# Mutational analysis of an antibody Fv against Photorhabdus SctK

The target is the type III secretion component protein SctK from Photorhabdus.

Target sequence: MVTALTPYQFRFCPASYIHSDHLSPEWLTVLSSLPEWRHSPRLNGLLLTQFDLNVDYELPTGLGNIALLEQSCLEQLLTWLGALLHGQAIRHCLMATELRHLHDSLGKEGHRFCLKYLDIIIGNWPTGWQRSLPPEINANYFRTSALQFWLTAMESPPIDFAKRLSLRLPSYENLAAWPVSQAERPLAQALCLKLAKQVNTECYHLLK

Starting heavy (HC) and light (LC) chains, each numbered sequentially: VH: EVQLQQSGAELVKPGASVKLSCTASGFIVTTNYVHWVKQRPEKGLEWIGRIRPKSGSIKYDPKFQDKATITADTSSNTAYLQLSSLTSEDTAVYYCAGRDGFPKIYWGQGTTLTVSS VL: DIQMTQSPASLSASVGETVTITCRASGNIEEYLAWYQQKQGKSPQLLVYNAFFLADGVPSRFSGSGSGTQYSLKINSLQPEDFGSYYCQHSYYYPYTFGGGTKLEIK

Structure prediction before any mutation:
Amino acid sequence: MVTALTPYQFRFCPASYIHSDHLSPEWLTVLSSLPEWRHSPRLNGLLLTQFDLNVDYELPTGLGNIALLEQSCLEQLLTWLGALLHGQAIRHCLMATELRHLHDSLGKEGHRFCLKYLDIIIGNWPTGWQRSLPPEINANYFRTSALQFWLTAMESPPIDFAKRLSLRLPSYENLAAWPVSQAERPLAQALCLKLAKQVNTECYHLLK
Amino acid sequence: EVQLQQSGAELVKPGASVKLSCTASGFIVTTNYVHWVKQRPEKGLEWIGRIRPKSGSIKYDPKFQDKATITADTSSNTAYLQLSSLTSEDTAVYYCAGRDGFPKIYWGQGTTLTVSS
Amino acid sequence: DIQMTQSPASLSASVGETVTITCRASGNIEEYLAWYQQKQGKSPQLLVYNAFFLADGVPSRFSGSGSGTQYSLKINSLQPEDFGSYYCQHSYYYPYTFGGGTKLEIK
Repeated sequence: MVTALTPYQFRFCPASYIHSDHLSPEWLTVLSSLPEWRHSPRLNGLLLTQFDLNVDYELPTGLGNIALLEQSCLEQLLTWLGALLHGQAIRHCLMATELRHLHDSLGKEGHRFCLKYLDIIIGNWPTGWQRSLPPEINANYFRTSALQFWLTAMESPPIDFAKRLSLRLPSYENLAAWPVSQAERPLAQALCLKLAKQVNTECYHLLK
Repeated sequence: EVQLQQSGAELVKPGASVKLSCTASGFIVTTNYVHWVKQRPEKGLEWIGRIRPKSGSIKYDPKFQDKATITADTSSNTAYLQLSSLTSEDTAVYYCAGRDGFPKIYWGQGTTLTVSS
Repeated sequence: DIQMTQSPASLSASVGETVTITCRASGNIEEYLAWYQQKQGKSPQLLVYNAFFLADGVPSRFSGSGSGTQYSLKINSLQPEDFGSYYCQHSYYYPYTFGGGTKLEIK
């Protein structure tokens, strides 16, 4: 089952999908003793206020349905997209230490996918879509940078949508910026859909 | 909304040490990357370092590696900057700043440190 | 370490004028560049992130540009509230160094 959230849950129920990285350790200790905290109406209300999440927005269609994905599918999709967006740099990682960090971040399968599909999924990568690796390689970097690319491909998603989607991932201090022009946006959307098809056919049908 | 509250102004003698604090004042939310920045009178901003409180990961500018010690207490949502062997060059306003991956940075109000004999 | 060279160090301009402030990085920073405004006696505030993007609530008269090692902040049609100090900062490799700053004063 590739979906875990309804549009209602995504809009009104941030407790059901918030990554614990956004919660204080003190509150996580209290919440861990409450096994149904992710369904708490009171906590949902507090989170909407604390993160300034307005409820009056329109859920984007197509690529916006990424917001409803089951967590493991969401993470795999963004990890593999993040790998592709750094694939030229990843191809040049030869040292054992670098490879170990890549495997910890991408998994062996994600690394292999990246190397196999880098030149196949797009014939010519647009200027600025291939980035250098950061000094510290980790899964959070790949997923958050890929999420920013996905949001850029979506054509001005509502800020309250983007805020909620970002809460599904651990925080990261730097946002990646992607130079996707208006003319290039259909290619960015096609990349996202082609990737989804390789990851999971049900994800592809949801996002198409 | 996360707000960062810094400790009050300090007047200290050369050679002493001082520990400055930066506390997140939100109820259930936190800031996951806390940076420290120095600004001497009529001077620019200097980045000192950064801590990720949940992991304990710390990075310093090499210029401050022997001067500054950054720590955090996750149970109180507080980050600390300890400055040792104080000299007149340490007289400055010290800011903390929180970054959480949103395009917003939460700045503390600054703490004035005066090192004077 | 990457060093940021910011120019000019000070700038006088009248309300309504357009000004440009520049930062040069000693190495490629891949557009991981921020611009901050600091009013006298206040904490810095983010204006631009990732070289191009305005932070929430920042007026559209501000714009960022650049790539590689060369970056600029442009302020169109200066308003009275725009006078103050401006800093660039990169966030590519630690340490995340600031430029030397630009003091924008009313002419």

All structures and changes in binding described here are computed predictions, not measurements.

## Round 1

With LC Y to N at position 96, the target is predicted to be engaged less well than by the starting design. LC Y96, in CDR-L3, hydrogen-bonds to target N174. Asparagine is polar but probably too short to keep this bond: it only grazes N174, and the binder repositions.

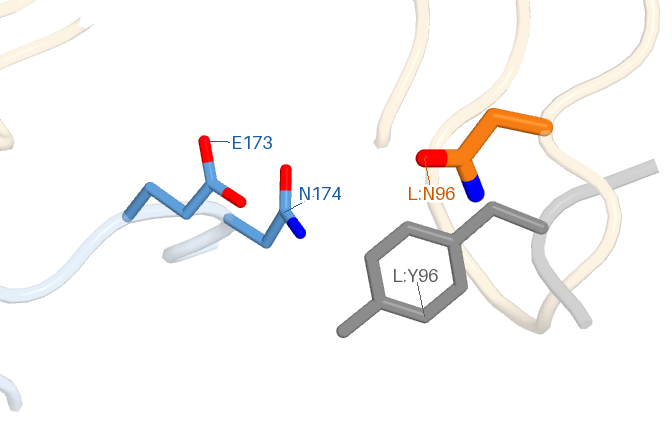
LC Y to N at position 96 beside target E173 and N174, with the old side chain gray, the new one orange and the target blue. Each close-up shows one of several predicted models, with close polar atoms joined by dashes; some don't hold up in repeat predictions, and the text doesn't count them.

## Round 2

The binder with HC R to N at position 50 and R to K at position 52 should bind far less avidly than the running best. In CDR-H2, R50 lies at the edge of target E173 and R52 forms a salt bridge with target D21. The variant cannot be placed reliably. Losing arginines near acidic residues is a plausible cause, but neither mutation is tested alone.

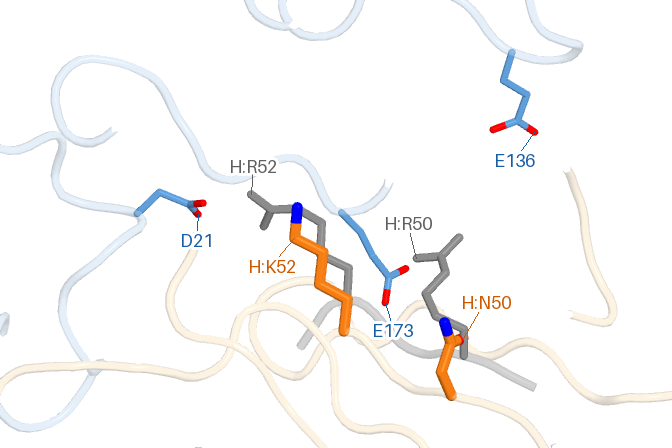
HC R to N at position 50 and R to K at position 52, with target D21, E136 and E173.

## Round 3

With HC T to I at position 31, predicted affinity increases, and the variant becomes the running best. Neither side chain at this CDR-H1 position contacts the target consistently, so local contacts do not explain the gain. Elsewhere, LC E31 gains a salt bridge with target R131, and LC Y92 a hydrogen bond to target S132.

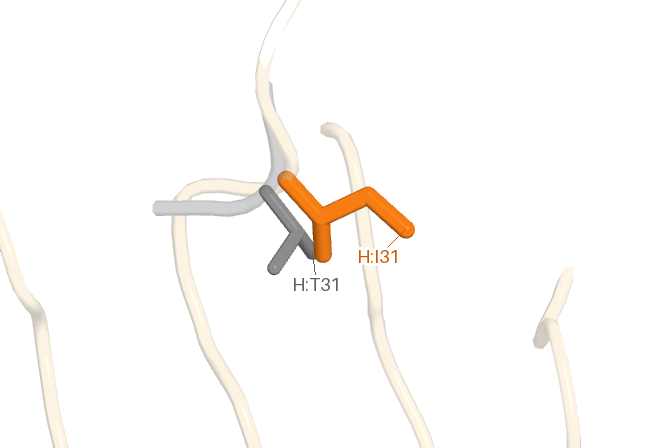
HC T to I at position 31, with no target residue near enough to draw.

## Round 4

With LC Y to N at position 92 and Y to L at position 96, predicted engagement is far worse than for the running best. In CDR-L3, position 92 trades its hydrogen bond to target S132 for one to the target A177 backbone. L96 still touches target N174 but cannot hydrogen-bond through its side chain. That loss echoes round 1, although either mutation could contribute.

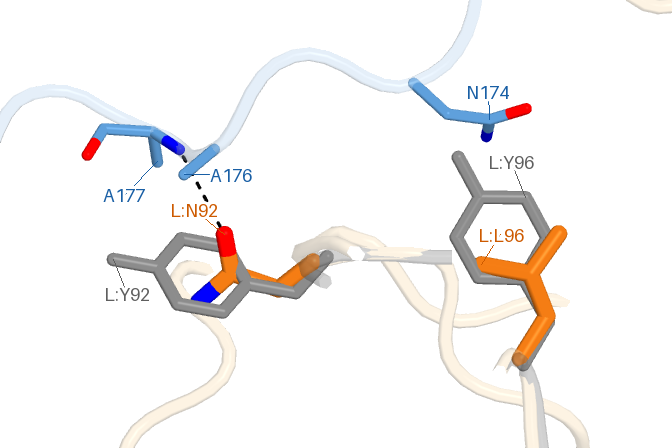
LC Y to N at position 92 and Y to L at position 96, with target N174, A176 and A177 and the old binder overlaid on the new pose.

## Round 5

The binder with LC Y to F at position 94 should bind less avidly than the running best. This CDR-L3 tyrosine hydrogen-bonds to target E173, whereas phenylalanine makes only marginal contact. The two differ by a hydroxyl, suggesting that the carboxylate favors a donor here.

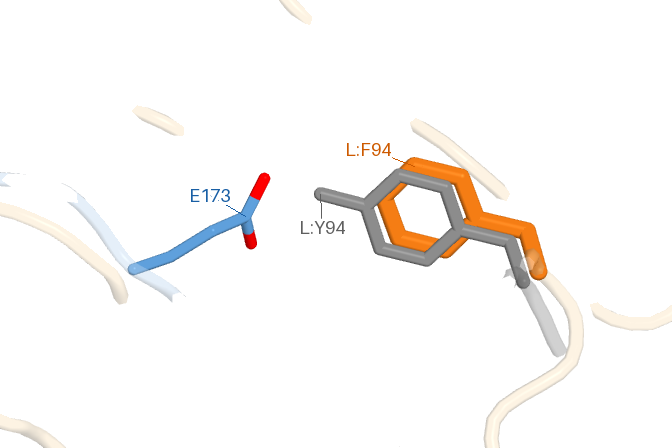
LC Y to F at position 94, with target E173.

## Round 6

With HC P to Y at position 103, affinity will probably decrease. In CDR-H3, proline only brushes target L175, while tyrosine rests against it. The added contact does not explain the decline, which may reflect the loss of proline's constraint on the loop.

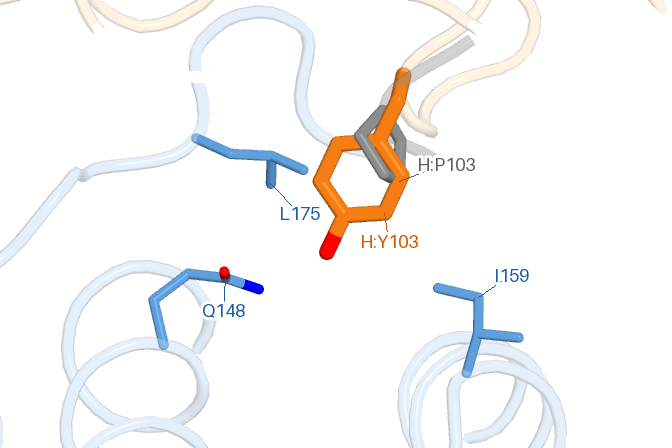
HC P to Y at position 103, with target Q148, I159 and L175.

## Round 7

With HC N to F at position 32 and LC F to Y at position 53, predicted engagement is far worse than for the running best. HC N32, in CDR-H1, hydrogen-bonds to the target D21 backbone and touches target S171; phenylalanine holds neither contact. LC Y53, in CDR-L2, meets target A177 more fully than phenylalanine does. The lost polar contact is the likelier cause, but the effects are not separated.

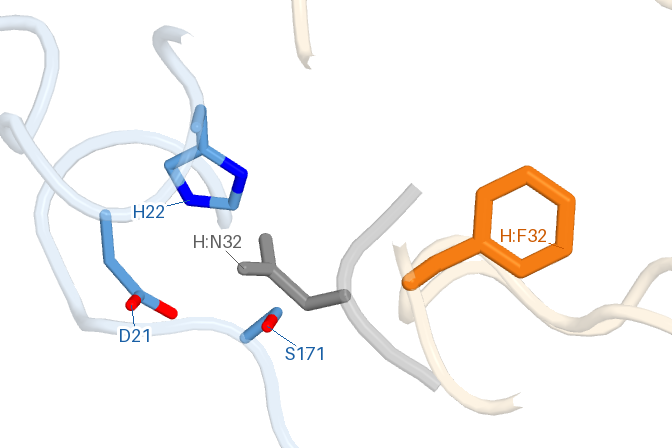
HC N to F at position 32, with target D21, H22 and S171.

## Round 8

The binder with LC E to Y at position 30 and E to N at position 31 should bind more avidly, and becomes the running best. Both CDR-L1 glutamates give up salt bridges with target R131. Y30 lies against R131 and retains a hydrogen bond to target S132, while N31 skims target A177. An aromatic ring can pair well with arginine and may compensate, though neither mutation can be credited alone.

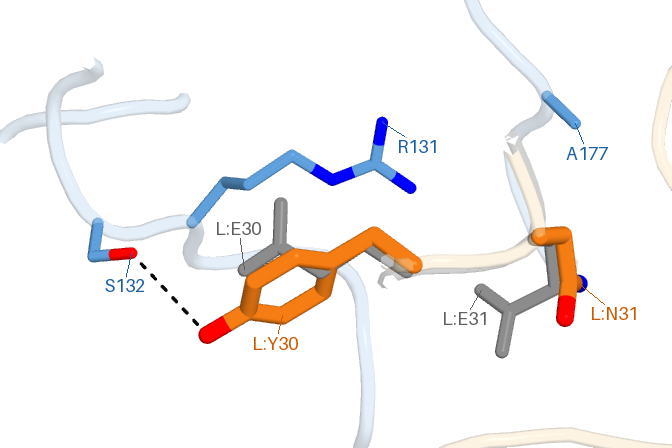
LC E to Y at position 30 and E to N at position 31, with target R131, S132 and A177.

## Round 9

With HC Y to S at position 33, predicted affinity falls sharply. Y33, in CDR-H1, hydrogen-bonds to the target S171 backbone and lies against target Y172 and E173. With serine, no dependable complex emerges, suggesting that a hydroxyl without the ring's reach and surface is insufficient.

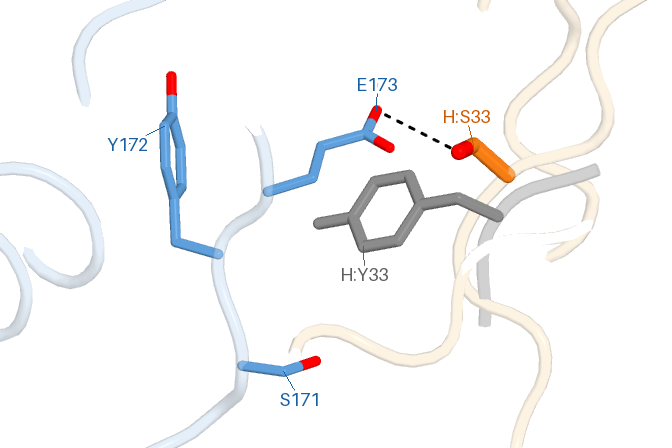
HC Y to S at position 33, with target S171, Y172 and E173.

## Round 10

With HC N to H at position 32 and LC Y to E at position 93, predicted engagement is far worse than for the running best. HC H32 replaces asparagine's bond to the target D21 backbone with hydrogen bonds to target H22 and S171. In CDR-L3, LC E93 loses most of tyrosine's contact with target P135, a nonpolar ring poorly suited to a carboxylate. Either mutation could be responsible.

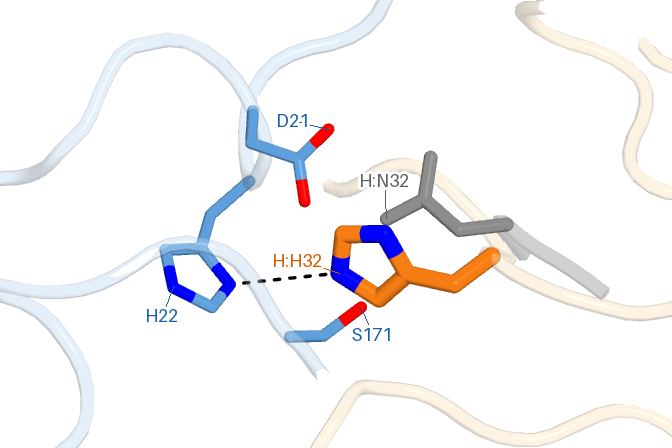
HC N to H at position 32, with target D21, H22 and S171.

## Round 11

The binder with LC Y to F at position 93 should bind about as avidly as the running best, and the mutation is not retained. Both rings sit against target P135, so the hydroxyl appears dispensable here, unlike at LC position 94.

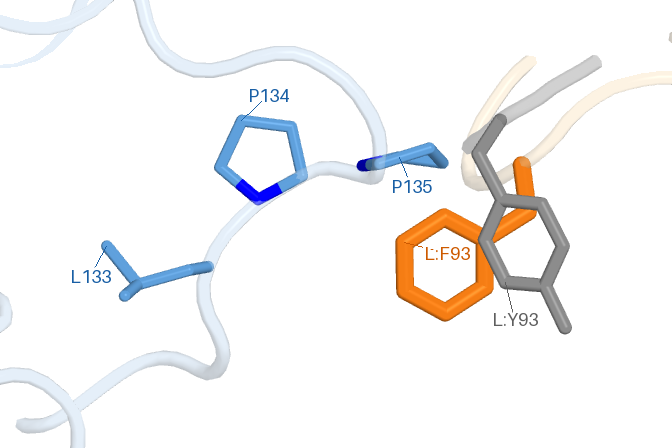
LC Y to F at position 93, with target L133, P134 and P135.

## Round 12

With HC Y to V at position 33, affinity will probably drop steeply. As with serine, the model finds no trustworthy arrangement. Valine is hydrophobic, but presumably cannot replace tyrosine's hydrogen bond to target S171 or its broad contact with target Y172 and E173.

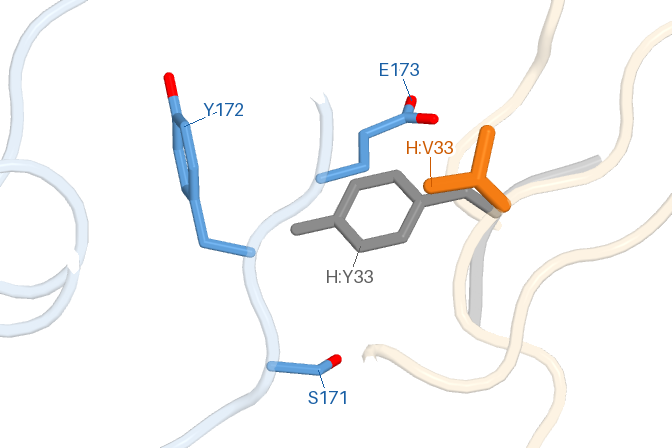
HC Y to V at position 33, with target S171, Y172 and E173.

## Round 13

With HC T to D at position 30, the target is predicted to be engaged better, making this the running best. In CDR-H1, threonine contacts target L23 and S24, whereas aspartate only skirts S24 and P25. Neighboring HC I31 now settles against target H22, L23 and S24, while HC F27 and I28 lose contact with target W27. The gain may come from this rearrangement of the loop.

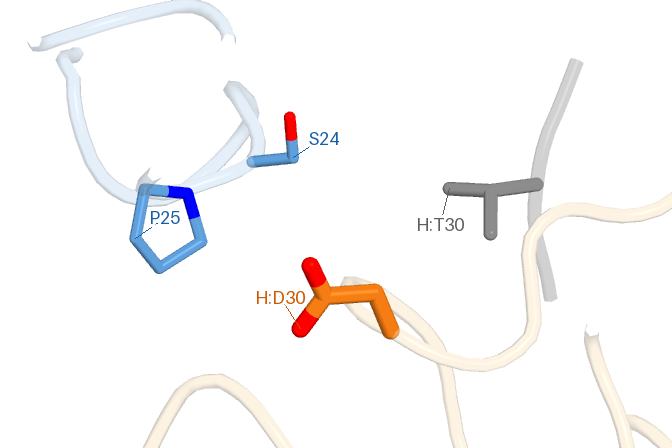
HC T to D at position 30, with target S24 and P25 and the old binder overlaid on the new pose.

## Round 14

The binder with HC R to G at position 99 should bind far less avidly than the running best. R99, in CDR-H3, forms a salt bridge with target E173 and a hydrogen bond to target N174. Glycine provides neither, the binder moves, and HC I31 loses its contacts. The arginine thus appears to anchor the binding orientation.

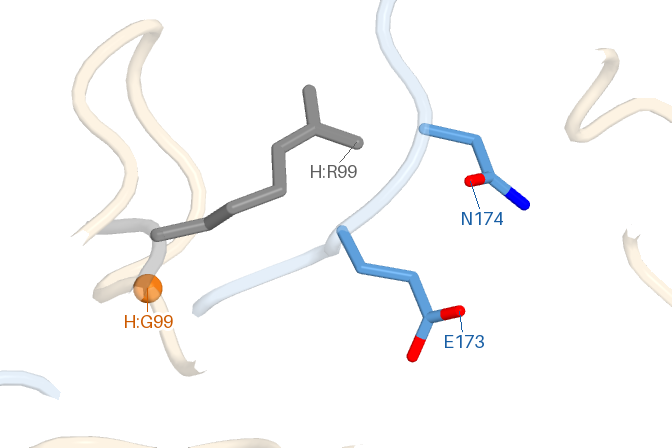
HC R to G at position 99, with target E173 and N174.

## Round 15

With LC Y to W at position 32, predicted affinity decreases. This CDR-L1 tyrosine lies along target N174, L175 and A176. Tryptophan keeps those contacts and adds target R131 and Y141, but HC I31 and R99 lose some of theirs. The larger ring may disturb the fit elsewhere.

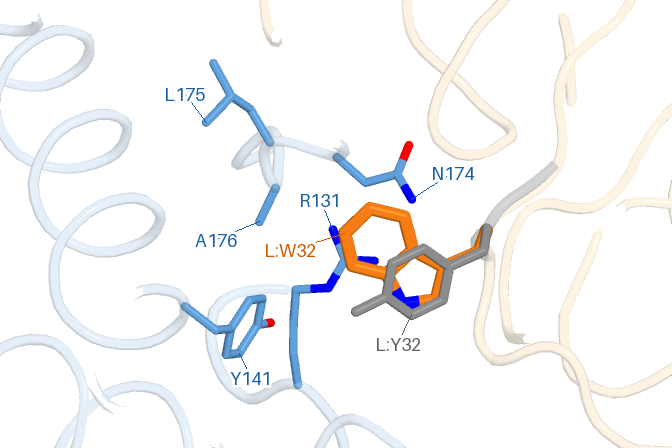
LC Y to W at position 32, with target R131, Y141 and N174 to A176 and the old binder overlaid on the new pose.

## Round 16

With HC I to H at position 31 and Y to K at position 33, predicted engagement is far worse than for the running best. I31 covers target H22 to S24, and Y33 contacts target S171 and E173; the variant has no reliable placement. Given rounds 9 and 12, losing Y33 could suffice, leaving the effect of histidine unresolved.

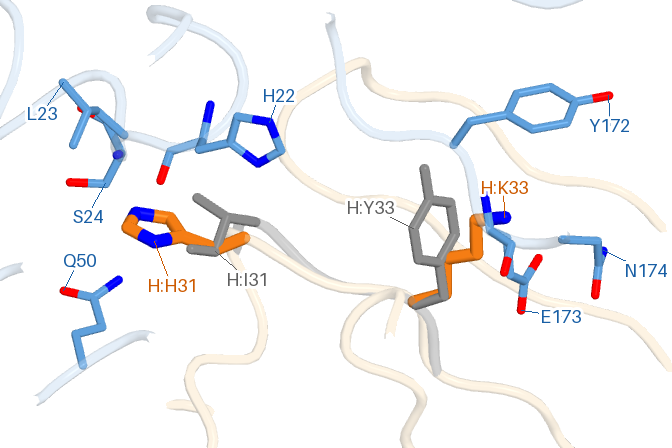
HC I to H at position 31 and Y to K at position 33, overlaid on the earlier pose, with target H22 to S24 and Y172 to N174.

## Final design and interface preferences

The best design, from round 13, carries HC T to D at position 30 and T to I at position 31, plus LC E to Y at position 30 and E to N at position 31. Its interface is modelled confidently, and its predicted binding is far better than at the start.

Final sequences: VH: EVQLQQSGAELVKPGASVKLSCTASGFIVDINYVHWVKQRPEKGLEWIGRIRPKSGSIKYDPKFQDKATITADTSSNTAYLQLSSLTSEDTAVYYCAGRDGFPKIYWGQGTTLTVSS VL: DIQMTQSPASLSASVGETVTITCRASGNIYNYLAWYQQKQGKSPQLLVYNAFFLADGVPSRFSGSGSGTQYSLKINSLQPEDFGSYYCQHSYYYPYTFGGGTKLEIK

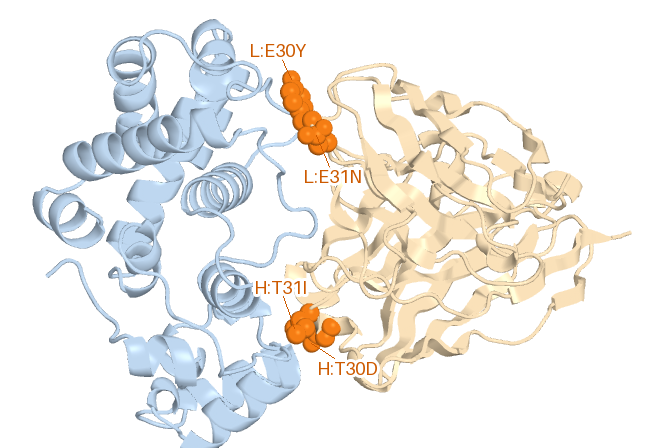
The final complex, with the target pale blue, the binder pale orange and the mutated side chains as orange spheres.

The predictions favor a binder that surrounds the target's S171 to A177 loop with tyrosines and positive charge. HC Y33 and R99 have the clearest support, followed by LC Y94 and Y96, whose hydroxyls appear to serve target E173 and N174. HC R50 and R52 pair with target E173 and D21, although they are tested only together.

Around this core, the predictions favor isoleucine at HC 31 beside aspartate at HC 30, facing target H22 to P25, and tyrosine with asparagine at LC 30 and 31, near target R131 and S132. Either tyrosine or phenylalanine at LC 93 suits target P135.

They disfavor shortening the core side chains, removing their hydrogen-bond donors, or adding bulk at HC 103 or LC 32, where more contact accompanies weaker predicted binding.